# Substitutions in a minibinder against a BadM/Rrf2 family regulator

The target is a BadM/Rrf2 family transcriptional regulator from Alphaproteobacteria.

Target sequence: MRLTQFTDFGLRALMRLAGAPDRAFATAELAREFGISRHHLAKVVARLASAGLVRTRRGGGGGLSLARPPEKITLGEVVRLLEADQALVECFATTGGGCTLLPDCRLKGRLARAEIAFLAELDRSTLADCAWKPRTA

Starting minibinder sequence: SPNFDRAFINIVSFAQALKEHPENVDFHVKFLRKKYSRKLQKKLLRDADKFVEDGILPKEMVEAAKKLLRKILQ

In silico complex, binder last:
């Protein structure tokens, strides 16, 4: 529950792409499917592309698709790439935005190891394991 | 410093991921090179052992992070 909304939408987009890895998706289509603004999704897509997780192409055969096979992309990897600027550890160890906890804070080490263990657990699952397709009625 | 510690903990986390999925090393190295300045990368490697000395992280984790930092710096 310390994952940002940004990462939540990133994961949803990636799981949708993993459900149809040979298909390109229009970003408008995904925004409509998730009920979010095109502007918000465009920011998510830009970050995913910058991280090398998706590729974007123009034109009639264009759109958004995975840049790597879904069975090779772990959930932990996605979270690390998307949360690199937004510290889960800072939320647990922060005492006002600047951390001067070394050497005086033993809690910092425990929280750092907890964050590492959280992400290591997510490394046991891939996008292929969590691939999502809309249900048909 | 908070930026230093945050960056090192992130690199430790990526190093742990590479134990499970060593095939991702080139992808992660590319990302981390872009994410952190070369100056910060060098400082992280130089000062990494403080995390063991201060009891923050196990030696094994710190050594794995140093190995990844050396690869990033190549």
């Amino acid at each position: 529950m310390r994952l940002t909304q940004f990462t939540d939408f990133g994961l949803r987009a990636l799981m949708r792409l993993a459900g149809a890895p040979d298909r390109a998706f229009a970003t408008a289509e995904l925004a409509r499917e998730f009920g979010i603004s095109r502007h918000h999704l465009a920011k998510v897509v830009a970050r995913l592309a910058s991280a090398g997780l998706v590729r974007t192409r123009r034109g009639g055969g264009g759109g958004l698709s995975l840049a790597r096979p879904p069975e090779k992309i772990t959930l932990g990897e996605v979270v690390r790439l998307l949360e690199a600027d937004q510290a889960l550890v800072e939320c647990f160890a922060t005492t006002g935005g600047g951390c001067t906890l070394l050497p005086d804070c033993r809690l910092k080490g425990r929280l750092a190891r907890a964050e590492i263990a959280f992400l290591a657990e997510l490394d046991r699952s891939t996008l292929a394991d969590c691939a999502w397709k809309p249900r048909t009625a | 410093s908070p930026n230093f510690d945050r960056a090192f903990i992130n690199i430790v986390s990526f190093a742990q991921a590479l134990k499970e999925h060593p095939e991702n090393v080139d992808f992660h190295v590319k990302f981390l090179r872009k994410k952190y300045s070369r100056k910060l990368q060098k400082k992280l490697l130089r000062d990494a052992d403080k995390f063991v000395e201060d009891g923050i992280l196990p030696k094994e984790m710190v050594e794995a992070a140093k190995k990844l930092l050396r690869k990033i710096l190549q």

All structures here are computed models, and the effects on binding are estimates that no experiment has checked.

## Design 1

What does I56W, in a binder loop, do to predicted binding?

Result: The design ranks about level with its parent, the best design so far, which here is the starting sequence. Binder Ile56 rests against target Gly109, and the larger tryptophan also reaches target Lys108. The extra contact brings no clear benefit, so isoleucine stays.

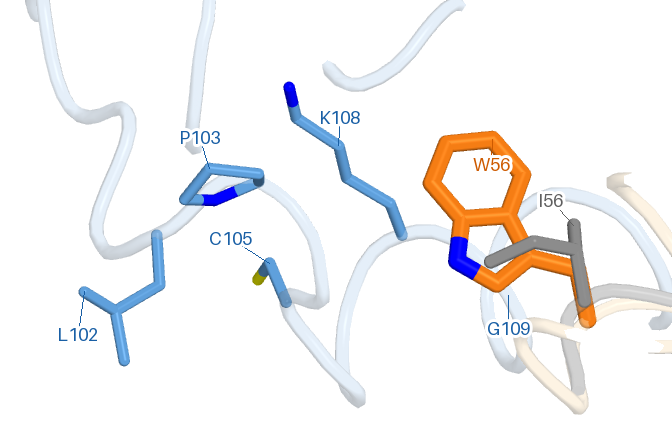
I56W near target Lys108 and Gly109, with the old side chain in gray, the new one in orange and target residues in blue. Throughout, dashed lines are the polar contacts of just the one model drawn; the text counts only contacts that most of the models share.

## Design 2

How does I9V, which shortens a side chain in binder helix 1, fare?

Result: Predicted binding is essentially unchanged, and the parent is kept. Binder Ile9 only grazes target Ala112, whereas valine lies against target Phe92 and Ile116. Binder Asp5 also gains contact with Phe92. These gains do not explain the level outcome.

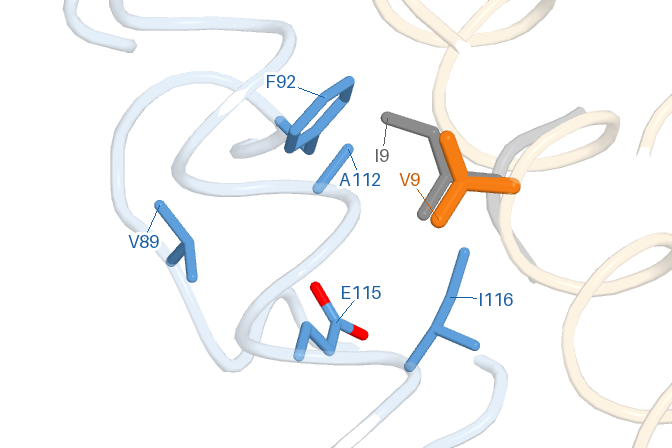
I9V with target Phe92, Ala112 and Ile116.

## Design 3

What follows from K35S in binder helix 2?

Result: The substitution is predicted to weaken binding and is dropped. Binder Lys35 lies along Ala84 and forms a salt bridge with Asp85, both in a target loop. Serine makes no lasting target contact, probably because it lacks the length and positive charge that suit this acidic spot.

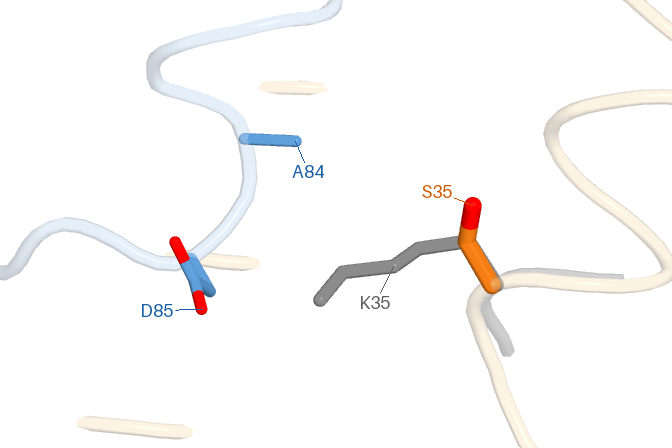
K35S with target Ala84 and Asp85.

## Design 4

F14E exchanges an aromatic ring for an acid in binder helix 1. What is the effect?

Result: The design performs much like the parent in silico and is not adopted. Binder Phe14 touches target Arg80 and Leu81, while glutamate keeps only Arg80. Elsewhere, binder Arg6, Ile9 and Asn24 gain contacts as Phe27, His28 and Lys35 lose some, so the changes may cancel out.

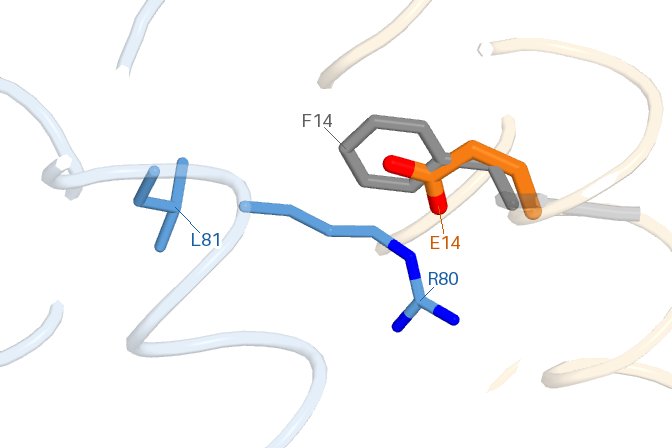
F14E with target Arg80 and Leu81.

## Design 5

How does the charge reversal E20K, in binder helix 1, compare with the parent?

Result: The two rank about the same, so the parent stands. Binder Glu20 has no consistent partner on the target. Lysine puts a positive charge near target Arg124, while binder Ile9 gains contact with target Phe92. Any repulsion is apparently small or offset.

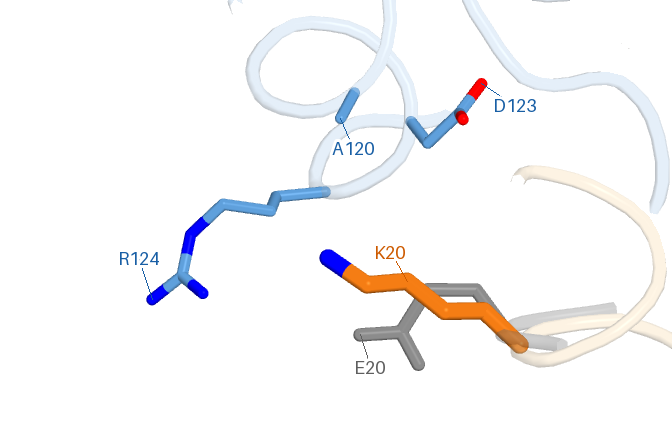
E20K with target Ala120, Asp123 and Arg124.

## Design 6

What happens when I56H places histidine in the binder loop?

Result: Predicted binding holds steady, and Ile56 remains. Histidine keeps the contact with target Gly109, adds target Lys108, and hydrogen-bonds through its backbone to target Arg113. As with tryptophan, a broader footprint here does not translate into a better rank.

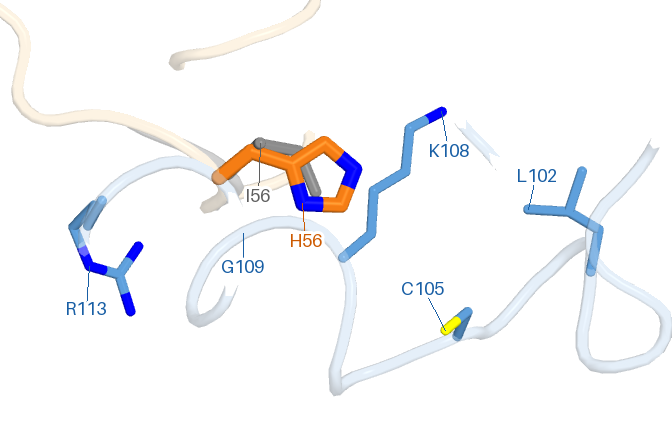
I56H with target Lys108, Gly109 and Arg113.

## Design 7

A17S adds a hydroxyl group to binder helix 1. How does it rank?

Result: It ranks on a par with the parent and is not carried forward. Binder Ala17 just brushes target Arg80 and Asp123, and serine hydrogen-bonds to both. The new bonds may only repay the cost of taking these polar groups out of water.

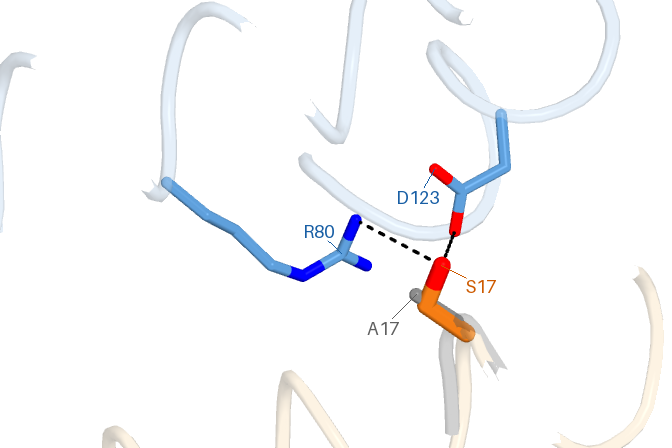
A17S with target Arg80 and Asp123.

## Design 8

What is the effect of R6Q in binder helix 1?

Result: This design is predicted to bind better and becomes the parent. Binder Arg6 touches target Ala87 and forms a salt bridge with target Glu115. Glutamine fits against target Gln86, Ala87 and Phe92 and hydrogen-bonds to Glu115 and the backbone of target Leu88. Its own backbone also bonds to that of Phe92.

Nearby, binder Asp5 and Ile9 gain contact with target Phe92, and Ile9 with target Ile116, although binder His21 loses its bond to the backbone of target Asp123. The shorter, neutral amide may let this end of the helix settle more closely against the target.

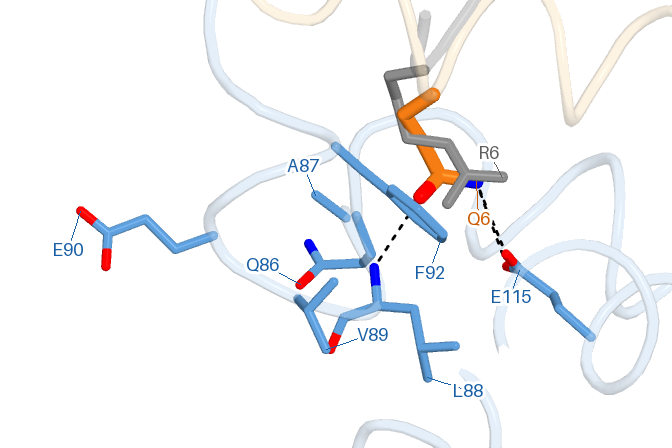
R6Q with target Gln86, Ala87, Leu88, Phe92 and Glu115.

## Design 9

With Gln6 in place, what does F14W do in binder helix 1?

Result: The design outperforms the parent in silico, so Trp14 is carried forward alongside Gln6. Tryptophan meets the same target residues as phenylalanine, Arg80 and Leu81. Elsewhere, binder His28 gains contact with target Leu81 and binder Phe31 with target Ala51, while binder Ser13, His21 and Phe27 give up some interactions. The larger ring may cover the leucine and the arginine's hydrocarbon stem more fully, though the contacts alone do not settle the reason.

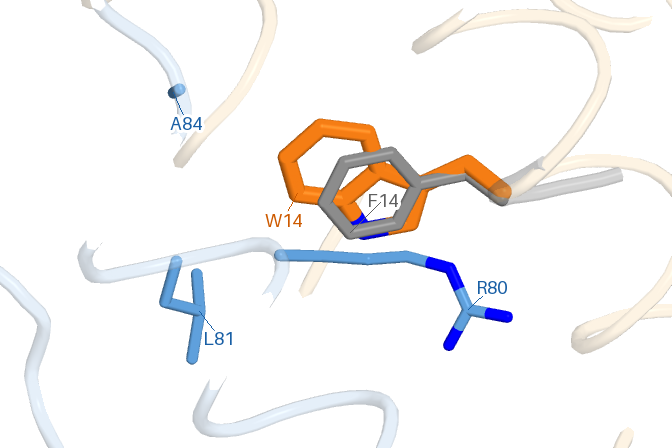
F14W with target Arg80, Leu81 and Ala84.

## Design 10

How does N10Y, in binder helix 1, affect the ranking?

Result: The design ranks worse, and Asn10 stays. The binder's asparagine hydrogen-bonds to the backbone of target Ala84. Tyrosine bonds instead to the backbone of target Glu83 and presses against target Arg80, Glu83, Ala84 and Leu119, while binder Phe27 loses contact with target Leu81. The bulky ring touches more of the target but may disturb the fit around it.

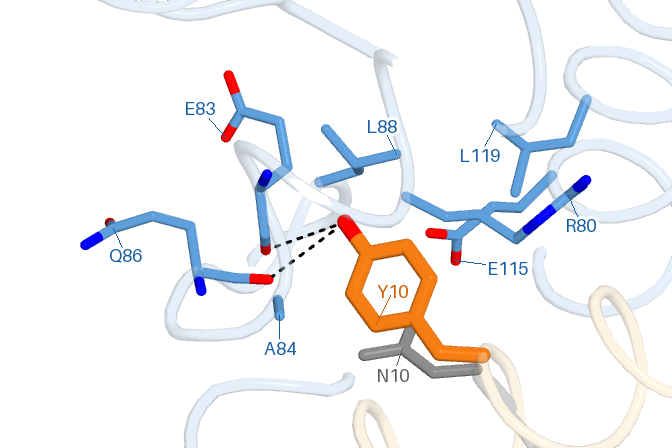
N10Y with target Arg80, Glu83, Ala84 and Leu119.

## Design 11

Q6R+H28Y returns arginine to binder helix 1 and puts tyrosine in helix 2. What does the pair do?

Result: Together they are predicted to strengthen binding, giving a new parent with Arg6, Trp14 and Tyr28. Arg6 trades glutamine's network for a salt bridge with target Glu115. Tyr28, like histidine, touches and hydrogen-bonds to target Glu77, but it lacks the contact with target Leu81.

The backbone of binder Ser13 regains its bond to target Arg80, binder Trp14 reaches Glu77, and binder Glu20 meets target Asp123. Binder Asn3, Phe31 and Lys35 lose contacts. Since glutamine outranks arginine in design 8, tyrosine is a plausible source of the gain, but neither substitution is tested alone on this parent.

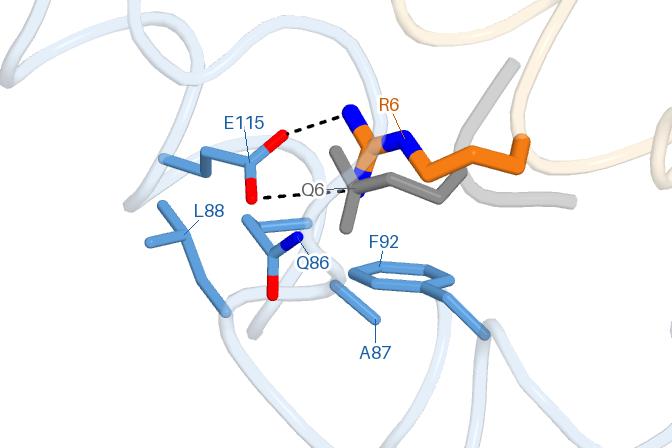
Q6R with target Gln86, Ala87, Phe92 and Glu115.

## Design 12

What comes of D5S+S13K, both in binder helix 1?

Result: The design underperforms in silico by a wide margin, and neither substitution is kept. At binder position 5, a salt bridge with target Lys108 becomes a hydrogen bond. Binder Lys13 retains the backbone bond to target Arg80 but loses serine's side-chain bond, extending to target Leu119 and forming a salt bridge with target Glu115.

Binder Arg6 loses its own bridge to Glu115, and binder His21 and Ile56 also shed contacts. Lysine may compete with Arg6 and crowd the interface, though its effect cannot be separated from that of D5S.

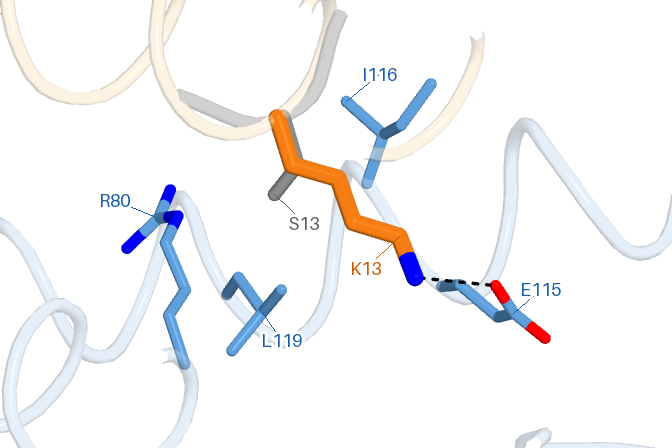
S13K with target Arg80, Glu115, Ile116 and Leu119.

## Design 13

How does the loop substitution I56W behave on the current parent?

Result: It again leaves predicted binding about the same and is set aside. Binder Ile56 now touches target Lys108 and Gly109, and its backbone bonds to target Arg113. Tryptophan preserves all this and adds target Phe92, but binder Asp5 loses its salt bridge with Lys108, which may offset the gain.

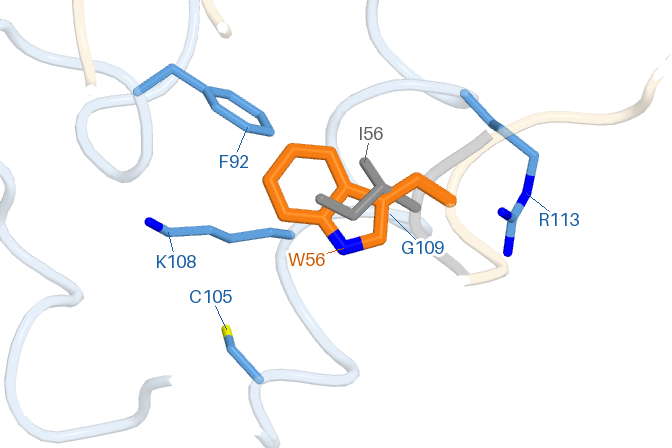
I56W with target Phe92, Lys108, Gly109 and Arg113.

## Design 14

What is the outcome of S13Y+Y28K, in binder helices 1 and 2?

Result: The design ranks far worse and is discarded. In the parent, binder Ser13 hydrogen-bonds to target Arg80 and binder Tyr28 to target Glu77. The altered binder cannot be placed reliably on the target, so its contacts are unknown. As in design 12, a large residue replaces Ser13, which suggests limited room there, but losing Tyr28 could also be responsible.

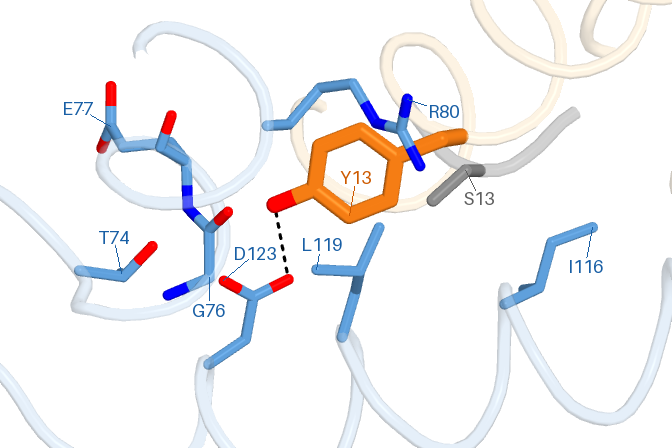
S13Y with target Glu77, Arg80, Ile116 and Leu119.

## Design 15

What does F31Y change in binder helix 2?

Result: The ranking hardly moves, and Phe31 is retained. Either ring sits against target Leu81, and the added hydroxyl finds no hydrogen-bond partner on the target. Binder His21 loses a contact with target Asp123 at no evident cost. The shared ring seems to be what this position contributes.

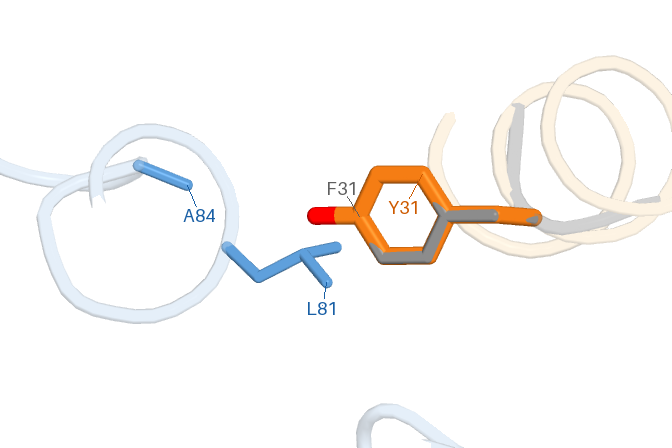
F31Y with target Leu81 and Ala84.

## Design 16

How does D5L+I56S, spanning binder helix 1 and a loop, fare?

Result: It is predicted to bind about as well as the parent, which stays. Binder Leu5 replaces the salt bridge to target Lys108 with nonpolar contact against that lysine and target Phe92. Binder Ser56 gives up isoleucine's interactions with target Lys108, Gly109 and Arg113 for a hydrogen bond to Lys108. The two positions swap polar and nonpolar roles, so they may compensate for each other, or each may simply be tolerant.

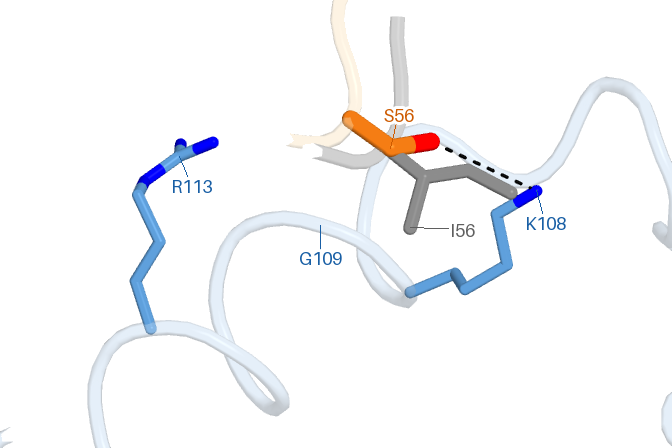
I56S with target Lys108, Gly109 and Arg113.

## The final design and what the target favors

Design 11 is the best overall and ranks far better than the starting binder. Because position 6 returns to arginine, its net change is F14W+H28Y. Its interface is modeled with confidence.

Final sequence: SPNFDRAFINIVSWAQALKEHPENVDFYVKFLRKKYSRKLQKKLLRDADKFVEDGILPKEMVEAAKKLLRKILQ

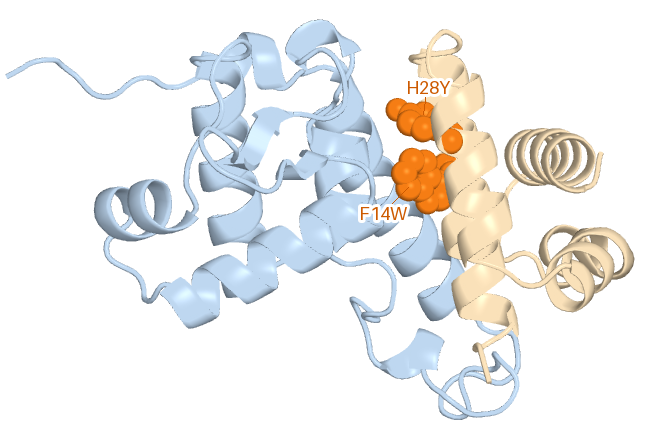
The whole final complex, with the target in pale blue, the binder in pale orange and the F14W and H28Y side chains as orange spheres.

The predictions favor aromatic side chains around the target helix bearing Glu77, Arg80 and Leu81. Binder Trp14 spans these residues, Phe27 and Phe31 lean on the leucine, and Tyr28 hydrogen-bonds to the glutamate. Another nonpolar patch forms where binder Ile9, Val12 and Met61 meet target Ile116.

Among the binder's polar positions, the models favor a long, positive Lys35 facing target Asp85, a compact Asn10, and probably a small Ser13 that can bond to target Arg80. Position 6 can engage target Glu115 with arginine or glutamine, and glutamine ranks better in the only direct comparison. Position 56 tolerates varied side chains without a predicted gain.

The predictions argue against shortening binder Lys35 to serine and against tyrosine at position 10. They also caution against large residues at position 13, although that evidence comes only from paired substitutions. Extra contacts alone are a poor guide to predicted binding on this target.